The target was a DUF2000 domain-containing protein from Actinomycetes.

Target sequence: MLVVREGLEPASAVNAAVVVGLSLARRLSHPLGADGRDASGRTHAGLDPHPVPVLTAPAPRLRELHDRARAHEDLITVGFNEVARRARDYDDYLDALAATPADDVDYVALAVFGPRNRVTALTKRLPLHA

Starting antibody Fv, numbered sequentially along each chain: VH: EVKLDETGGGLVQPGRPMKLSCVASGFIFEAAIMNWVRQSPEKGLEWVAQIRLKVQGYETYYSDSVKGRFTISRDDSKSSVYLQMNNLRAEDMGIYYCTSDSDHDIYWGQGTLVTVSA VL: DVVMTQTPLSLPVSLGDQASISCRSSQSFLGKNGNNKLHWYLQKPGQSPKLLIYKASNRESGVPDRFSGSGSGTDFTLKISRVEAEDLGVYFCSQEGWYSDTFGGGTKLEIK

Structure prediction before any mutation:
């Protein structure tokens, strides 16, 4: 499940999705699909075989969702925050994040993986991304 | 080859505006943070303004000496960065460089001279 | 406000000499992660500055081994083990901040 902050420009939303997707992939143990072969015999890298629903939420709602999801040990939660998005480089991000209280962290996107019923309950009433 | 080509400098009277342009090639422009840096004999090298990436919301930053008078902008479709300079002062005189910053690759243009004379 | 102080302002050398240039920052930018966001540039006559050393000690691609950077916190040094004619010009340090860069006043490396 992916939740993106409402009102982002398309490029910013796509970038945020890639960032959280890469981080989430390193934390999952489930296999990708098999490699494919096209009619010309070229190999195509295997993909995640599961659909990824994409929802939107305002920034305060994303922080709430992050905090609730993080409280569950059976969920893998990855957030992309505004400190990371605005930083000049990753080292600046880490220094600035260390000076930011949890209640002041704003999220751009959130990826949550885990039991279907728990993920659905957390994201109920959120609209699909247009 | 990386190339940054500044244009738009010249002679301007105090209080008047001027717009600088910089056209980039040889690297992925959309992945580079862009800056203007100026150089004068009196103050040496001075950072002036910065614009972040599209995916960072095109956030802009200015030195205190130019805040409210200068505006940095970029057009990724033209691989270009601009500096609109309003209400120019004698202390704004110097060579203006555009610079790019992408994952420790830092490039500088050749510069364009801005002369402010009464 | 960060102030970068370079010494010396002028450094006359003979070719083949060792050269050492100092840069001092009024504030430490050493974060909890040990990052040194200090860079060194060479500006040859009639040219724009070119990056030599990034993050205090890392040589930019194509920069000869005779250039080395060291230091952390507020005190930084650029060393040239054996000066060649192509090394002549003005050297600048810069401290990278969140968005701004602060430059030293420059050190002119020139022939005696």
């Amino acid at each position: 499940m992916l939740v993106v902050r409402e009102g982002l420009e398309p490029a910013s939303a796509v970038n945020a999705a890639v960032v959280v997707g890469l981080s989430l992939a390193r934390r999952l143990s489930h296999p990708l699909g098999a490699d494919g072969r096209d009619a010309s015999g070229r190999t195509h890298a295997g993909l995640d075989p599961h659909p990824v629903p994409v929802l939107t939420a305002p920034a305060p709602r994303l922080r709430e969702l992050h905090d609730r999801a993080r409280a569950h040990e059976d969920l893998i939660t990855v957030g992309f925050n505004e400190v990371a998005r605005r930083a000049r480089d990753y080292d600046d991000y880490l220094d600035a994040l260390a000076a930011t209280p949890a209640d002041d962290v704003d999220y751009v996107a959130l990826a949550v993986f885990g039991p279907r019923n728990r993920v659905t309950a957390l994201t109920k009433r959120l609209p699909l991304h247009a | 080859e990386v190339k940054l080509d500044e244009t738009g400098g010249g002679l301007v009277q105090p209080g008047r505006p001027m717009k600088l342009s910089c056209v980039a090639s040889g690297f992925i422009f959309e992945a580079a943070i862009m800056n203007w840096v100026r150089q004068s004999p009196e103050k040496g090298l001075e950072w002036v303004a910065q614009i972040r990436l599209k995916v960072q919301g095109y956030e802009t930053y200015y030195s205190d000496s130019v805040k409210g008078r200068f505006t940095i902008s970029r057009d990724d479709s033209k691989s270009s960065v601009y500096l609109q300079m309003n209400n120019l002062r004698a202390e704004d005189m110097g060579i203006y460089y555009c610079t790019s910053d992408s994952d420790h690759d830092i490039y500088w243009g050749q510069g364009t001279l801005v002369t402010v004379s009464a | 406000d960060v102030v970068m102080t370079q010494t010396p302002l002028s450094l006359p050398v003979s070719l083949g000499d060792q050269a050492s240039i100092s840069c001092r920052s009024s504030q430490s930018f050493l974060g909890k992660n040990g990052n040194n966001k200090l860079h060194w540039y060479l500006q040859k006559p009639g040219q724009s500055p070119k990056l030599l050393i990034y993050k205090a000690s890392n040589r930019e691609s194509g920069v000869p081994d005779r250039f080395s950077g060291s230091g952390s916190g507020t005190d930084f040094t650029l060393k040239i083990s054996r000066v060649e004619a192509e090394d002549l010009g003005v050297y600048f340090c810069s401290q990278e901040g969140w968005y701004s860069d602060t430059f030293g006043g420059g050190t002119k490396l020139e022939i005696k």

All structures and binding effects described here were computed, not measured.

## Trial 1: CDR-H2 and CDR-L1

Heavy-chain Val55→Tyr was paired with light-chain Asn33→Lys. Val55 packed against target Ala11 and Asn15, its backbone hydrogen-bonding to Ser12 and Arg85; Asn33 grazed target Asp91, Leu94 and Asp95. The pair lowered predicted affinity relative to the starting design, which remained the incumbent. Tyr55 kept the backbone bonds and traded Ala11 packing for Arg85, while Lys33 found no steady partner. Either edit could have been responsible.

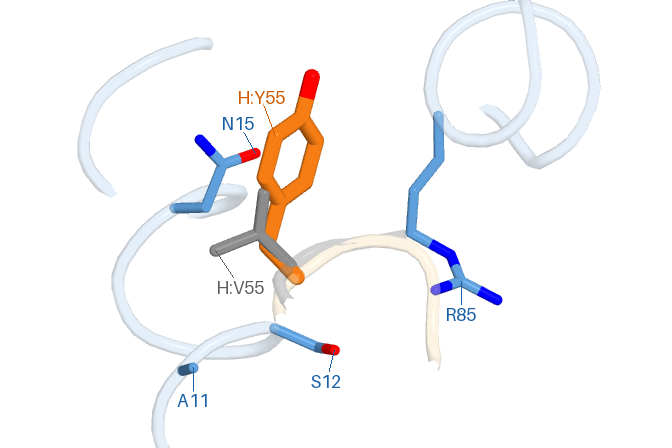
Heavy-chain Val55→Tyr beside target Ala11, Ser12, Asn15 and Arg85, with the old side chain gray, the new orange and target residues blue. Dashes in these pictures mark polar contacts in a single prediction; the description keeps to bonds found in a majority of the models.

## Trial 2: CDR-H3

Heavy-chain Ile106→Val shortened a side chain with no steady target contact. The variant was predicted to bind about as strongly as the incumbent and was not kept. Valine likewise stayed clear of the target, which probably explained the indifference.

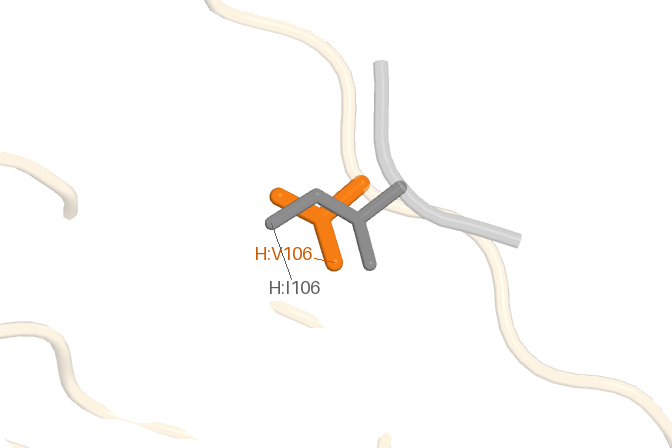
Heavy-chain Ile106→Val, with no target residue close enough to draw.

## Trial 3: CDR-L1

Light-chain Gly31→Ser added a side chain where glycine only brushed target Asp95. Computed affinity turned out essentially unchanged, and the incumbent stayed. Serine rested against target Asp91, a contact apparently too modest to matter alone.

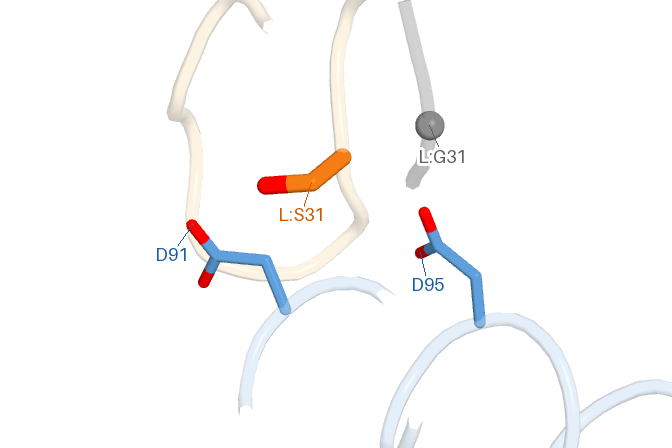
Light-chain Gly31→Ser near target Asp91 and Asp95.

## Trial 4: CDR-H2, CDR-L1 and CDR-L2

Heavy-chain Gln56→Leu accompanied light-chain Asn33→His and Lys55→Arg. Gln56 hydrogen-bonded to the backbone of target Arg85 and Ala87, Asn33 lay at the interface's fringe, and Lys55 formed a salt bridge with target Asp91. Predicted binding weakened sharply, and the edits were dropped. The complex could not be modelled reliably. Leucine's inability to make glutamine's hydrogen bonds was a plausible cause, though not an isolated one.

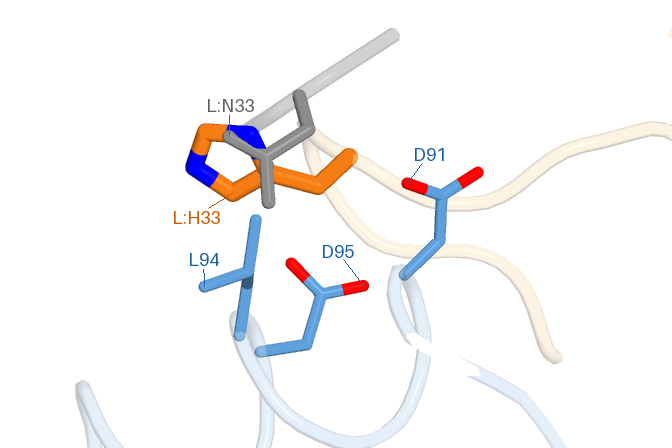
Light-chain Asn33→His near target Asp91, Leu94 and Asp95.

## Trial 5: CDR-L3

Light-chain Tyr99→Ser altered a residue whose backbone hydrogen-bonded to target Arg88. The computed outcome was roughly flat, leaving the incumbent in place. Serine retained that bond, suggesting the ring was dispensable. Heavy-chain Arg52 also came near the like charge of target Arg88, without evident cost.

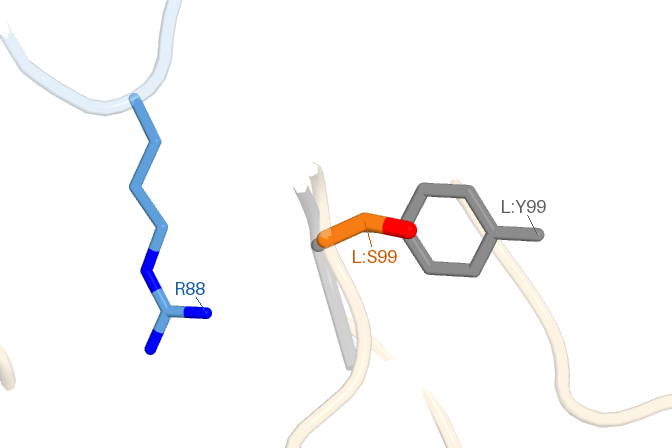
Light-chain Tyr99→Ser beside target Arg88.

## Trial 6: CDR-H2

Heavy-chain Arg52→Gly removed a side chain that hydrogen-bonded to the backbone of target Arg86 and Ala87 and packed against Arg88. The edit greatly lowered predicted affinity and was discarded. No dependable binding arrangement emerged. Glycine could supply neither those bonds nor that packing, and may also have loosened the antibody loop.

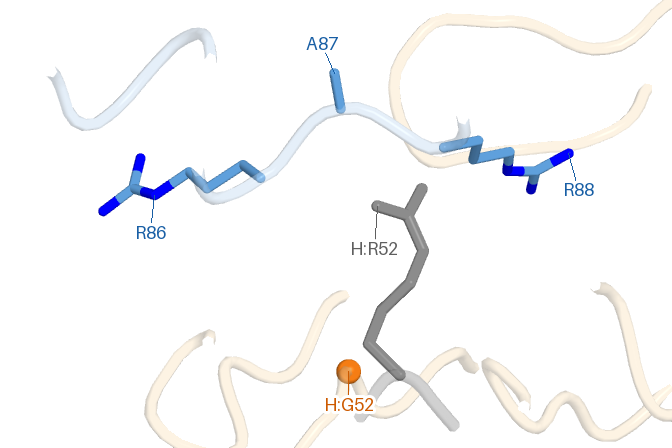
Heavy-chain Arg52→Gly beside target Arg86, Ala87 and Arg88.

## Trial 7: CDR-H2

Heavy-chain Gln56→Val replaced the amide bonded to the backbone of target Arg85 and Ala87. The variant was predicted to bind far less strongly than the incumbent and was set aside. Its position on the target was unresolved. This single edit suggested that the target's backbone needed a polar partner here, which short, nonpolar valine could not provide.

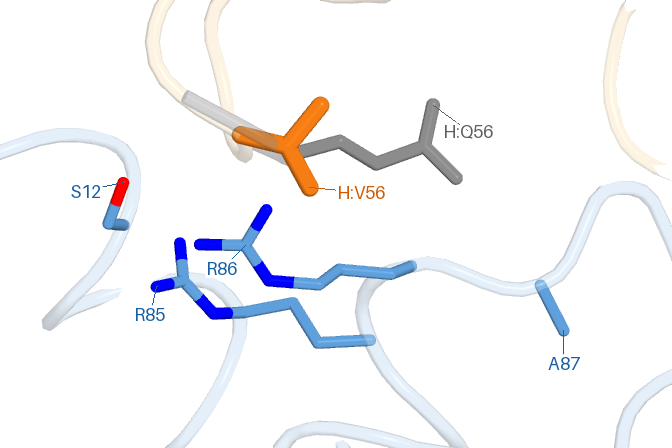
Heavy-chain Gln56→Val near target Ser12, Arg85, Arg86 and Ala87.

## Trial 8: CDR-L1

Light-chain Asn33→Ser shrank the residue skimming target Asp91, Leu94 and Asp95. Modelled affinity came out about the same, so asparagine stayed. Serine hydrogen-bonded to target Asp91, but a bond at the interface's edge may have done little more than replace one to water.

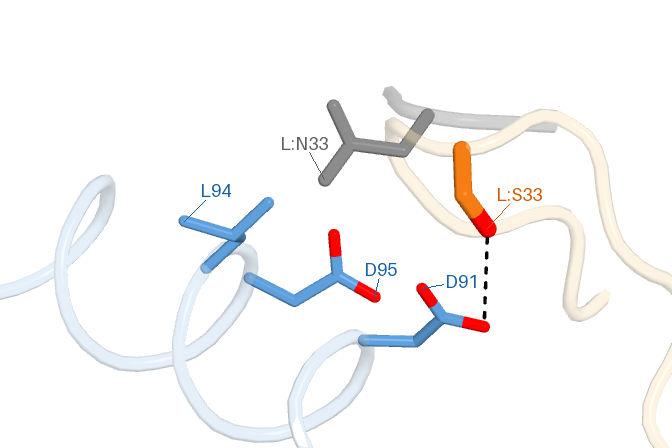
Light-chain Asn33→Ser near target Asp91, Leu94 and Asp95.

## Trial 9: CDR-L1

Light-chain Asn33→Lys returned with light-chain Lys37→Tyr. Asn33 made only glancing contacts, whereas Lys37 formed salt bridges with target Asp89 and Asp92 and packed against the latter. Predicted binding weakened greatly, and neither edit was kept. No trustworthy complex was obtained. Since Lys33 had allowed one in trial 1, losing the positive charge at position 37 seemed the likelier cause.

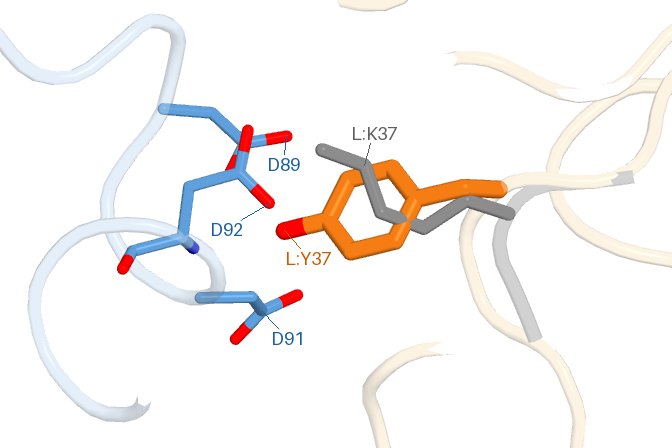
Light-chain Lys37→Tyr, laid onto the earlier design's pose, near target Asp89, Asp91 and Asp92.

## Trial 10: CDR-L3

Light-chain Glu96→Arg reversed a charge. Glu96 packed against target Arg88 and formed a salt bridge with it, but lay near the like charges of Asp89 and Asp92. The computed outcome was positive for binding, and the variant became the incumbent.

Arg96 still packed against target Arg88, despite their shared charge, and bridged to Asp89. Light-chain Lys37 switched from target Asp89 to Asp95, while heavy-chain Glu59 lost its packing on target Arg86. Relieving repulsion from the acidic patch probably outweighed the sacrificed salt bridge.

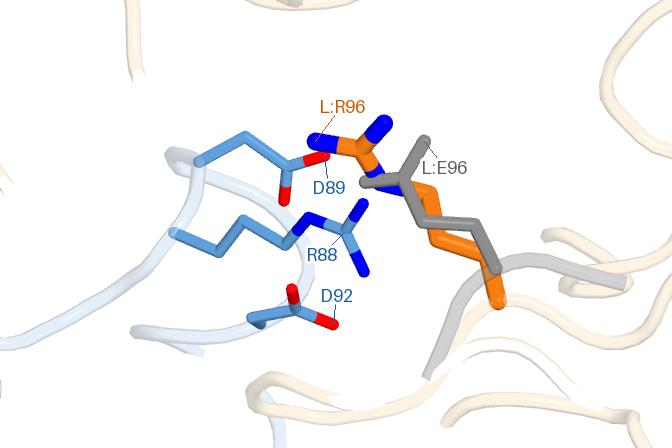
Light-chain Glu96→Arg among target Arg88, Asp89 and Asp92.

## Trial 11: CDR-H2 and CDR-H3

Heavy-chain Val55→Tyr was combined with heavy-chain Asp101→Glu. Val55 packed against target Ala11 and Asn15 with a backbone bond to Arg85; Asp101 formed a salt bridge with target Arg88. Together the edits raised predicted affinity, and both were carried forward.

Tyr55 packed against target Asn15 and Arg85 and added a backbone bond to Ser12, while the longer Glu101 kept the bridge. Light-chain Ser100 gained a backbone bond to target Arg88, and heavy-chain Arg52 lost its bond to target Ala87. Tyrosine had made the same contacts in trial 1, so the accompanying edits or the changed background probably explained the opposite outcomes.

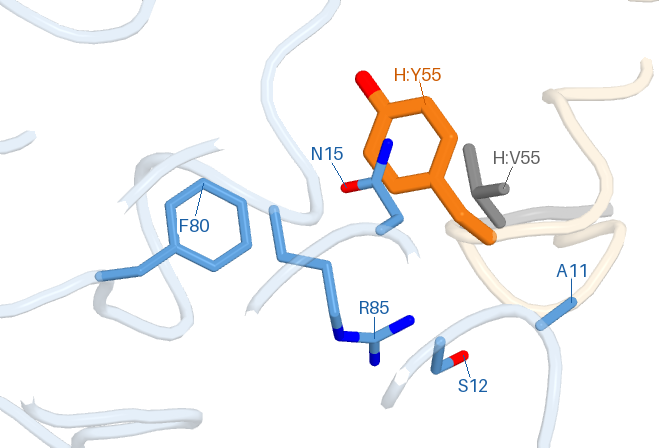
Heavy-chain Val55→Tyr near target Ala11, Ser12, Asn15, Phe80 and Arg85.

## Trial 12: CDR-H2 and CDR-L1

Heavy-chain Lys54→Glu joined light-chain Gly31→Ser and Lys32→Val. Lys54 packed against target Ala11, and Gly31 brushed target Asp95. Lys32 touched target Ala98 and made a backbone bond to Asp95. The variant was predicted to bind more strongly than the incumbent and replaced it.

Glu54 still met target Ala11, Ser31 rested on Asp91, and Val32 kept the backbone bond while packing against Leu94. That hydrophobic pairing may have helped, but no edit was isolated, and Ser31 alone had been neutral earlier.

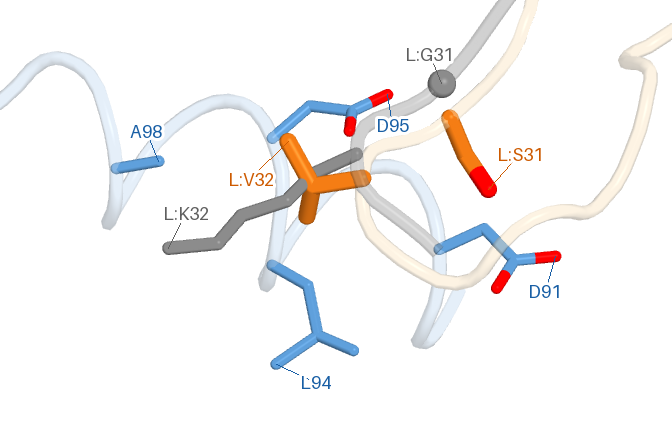
Light-chain Lys32→Val and Gly31→Ser near target Asp91, Leu94, Asp95 and Ala98.

## Trial 13: CDR-H2 and CDR-L1

Heavy-chain Tyr55→Leu came with light-chain Ser31→Thr and Lys37→Ile. Tyr55 engaged target Ser12, Asn15 and Arg85. Ser31 and Lys37 both touched target Asp91, and Lys37 bridged to Asp92 and Asp95. Computed affinity turned out much lower, so the incumbent stood.

Leu55 exchanged the bond to target Ser12 and packing on Arg85 for contact with Ala11, which heavy-chain Glu54 lost. Thr31 shifted to target Asp95. Ile37 still touched Asp91 but forfeited both salt bridges, plausibly the largest cost, consistent with trial 9.

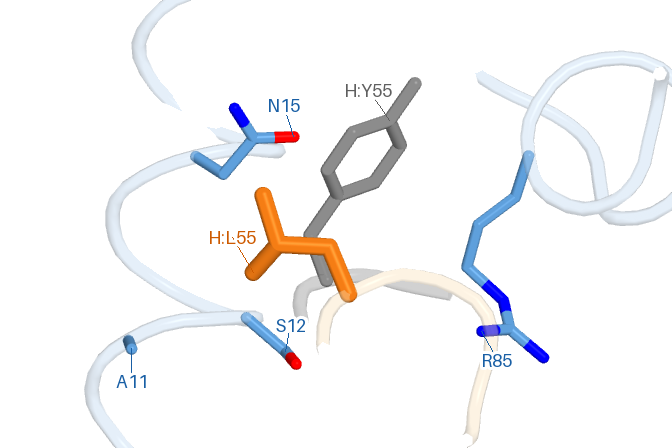
Heavy-chain Tyr55→Leu near target Ala11, Ser12, Asn15 and Arg85.

## Trial 14: CDR-H2

Heavy-chain Gln56→Tyr put a ring in place of the amide that reached the backbone of target Arg85 and Ala87. Predicted binding weakened markedly, and glutamine was retained. Tyrosine bonded to and packed against target Arg85 but missed Ala87, and heavy-chain Glu54 lost target Ala11. Like leucine and valine, it apparently could not reproduce glutamine's two-point grip.

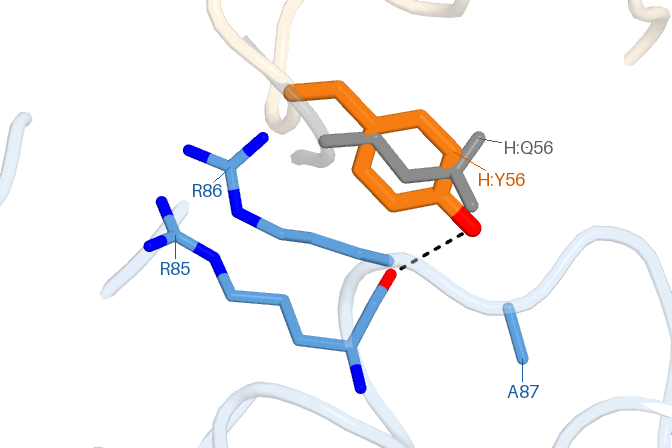
Heavy-chain Gln56→Tyr beside target Arg85, Arg86 and Ala87.

## Trial 15: CDR-H1, CDR-H2 and CDR-L2

Heavy-chain Ile33→Gln and Arg52→Trp were combined with light-chain Lys55→Tyr. Ile33 and Arg52 packed against target Arg88, Arg52 also bonded to the Arg86 backbone, and Lys55 bridged to target Asp91. The computed outcome was strongly negative for binding, and the edits were dropped.

Gln33 and Trp52 still met target Arg88, but Trp52 merely packed against Arg86, and Tyr55 swapped the salt bridge for a hydrogen bond to Asp89. Light-chain Tyr99 lost its bond to target Arg88. Salt bridges gained by light-chain Arg96 with target Asp89 and Asp92 apparently could not compensate.

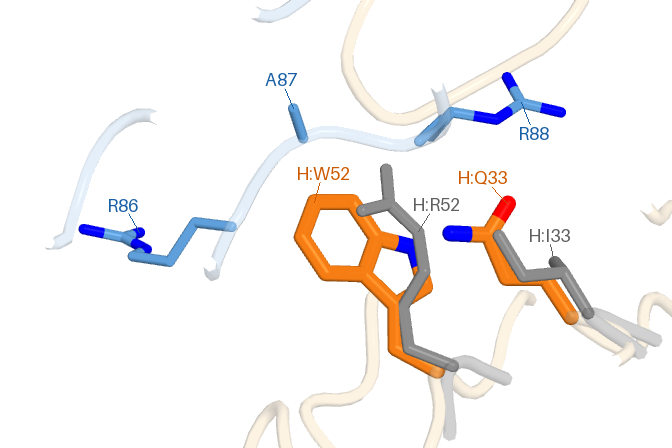
Heavy-chain Arg52→Trp and Ile33→Gln near target Arg86, Ala87 and Arg88.

## Trial 16: CDR-H2 and CDR-L1

Heavy-chain Glu54→Gly accompanied the light-chain reversions Ser31→Gly and Val32→Lys. The outgoing residues packed against target Ala11, Asp91 and Leu94, respectively. The set lowered predicted affinity and was not adopted. Gly54 and Gly31 only grazed target Ser12 and Asp95, while Lys32 kept its backbone bond but returned to Ala98. The lost packing probably mattered, though its shares could not be separated.

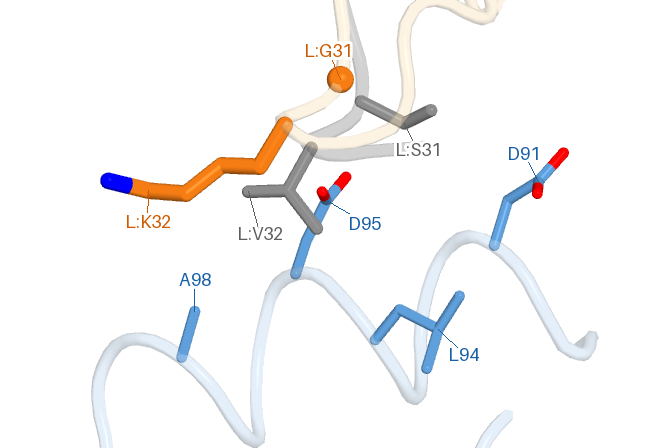
Light-chain Val32→Lys and Ser31→Gly near target Asp91, Leu94, Asp95 and Ala98.

## The final design and the target's preferences

The best design came from trial 12 and carried heavy-chain Lys54→Glu, Val55→Tyr and Asp101→Glu with light-chain Gly31→Ser, Lys32→Val and Glu96→Arg. It was predicted to bind far better than the start, with moderate confidence in the modelled interface.

Final sequence: VH: EVKLDETGGGLVQPGRPMKLSCVASGFIFEAAIMNWVRQSPEKGLEWVAQIRLEYQGYETYYSDSVKGRFTISRDDSKSSVYLQMNNLRAEDMGIYYCTSESDHDIYWGQGTLVTVSA VL: DVVMTQTPLSLPVSLGDQASISCRSSQSFLSVNGNNKLHWYLQKPGQSPKLLIYKASNRESGVPDRFSGSGSGTDFTLKISRVEAEDLGVYFCSQRGWYSDTFGGGTKLEIK

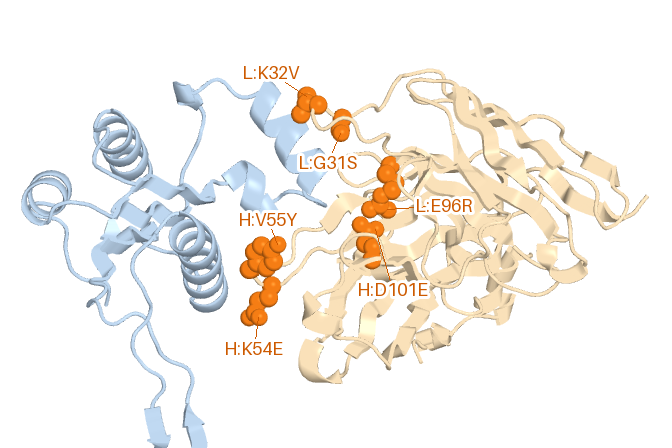
The final complex, with the target pale blue, the binder pale orange and side chains differing from the start as orange spheres.

The predictions favored surrounding the target's loop residue Arg88 with acids at position 101 of both chains, packing from heavy-chain Ile33 and Arg52, and backbone bonds from light-chain residues 97, 99 and 100. Alongside, light-chain Trp98 covered target Arg86, Ala87, Asp92 and Ala96. The target backbone from Arg85 to Ala87 called for long hydrogen-bonding side chains, heavy-chain Arg52 and Gln56.

The target's acidic stretch from Asp89 to Asp95 favored positive charge at light-chain positions 37 and 96, and probably 55, although lysine at light-chain 33 found no partner. Packing from heavy-chain Tyr55 and light-chain Val32 appeared useful, but only on evidence from combined edits.

The predictions argued against an acid at light-chain 96, uncharged replacements for light-chain Lys37, and exchanging heavy-chain Arg52 or Gln56 for side chains unable to reproduce their bonds to the target's backbone.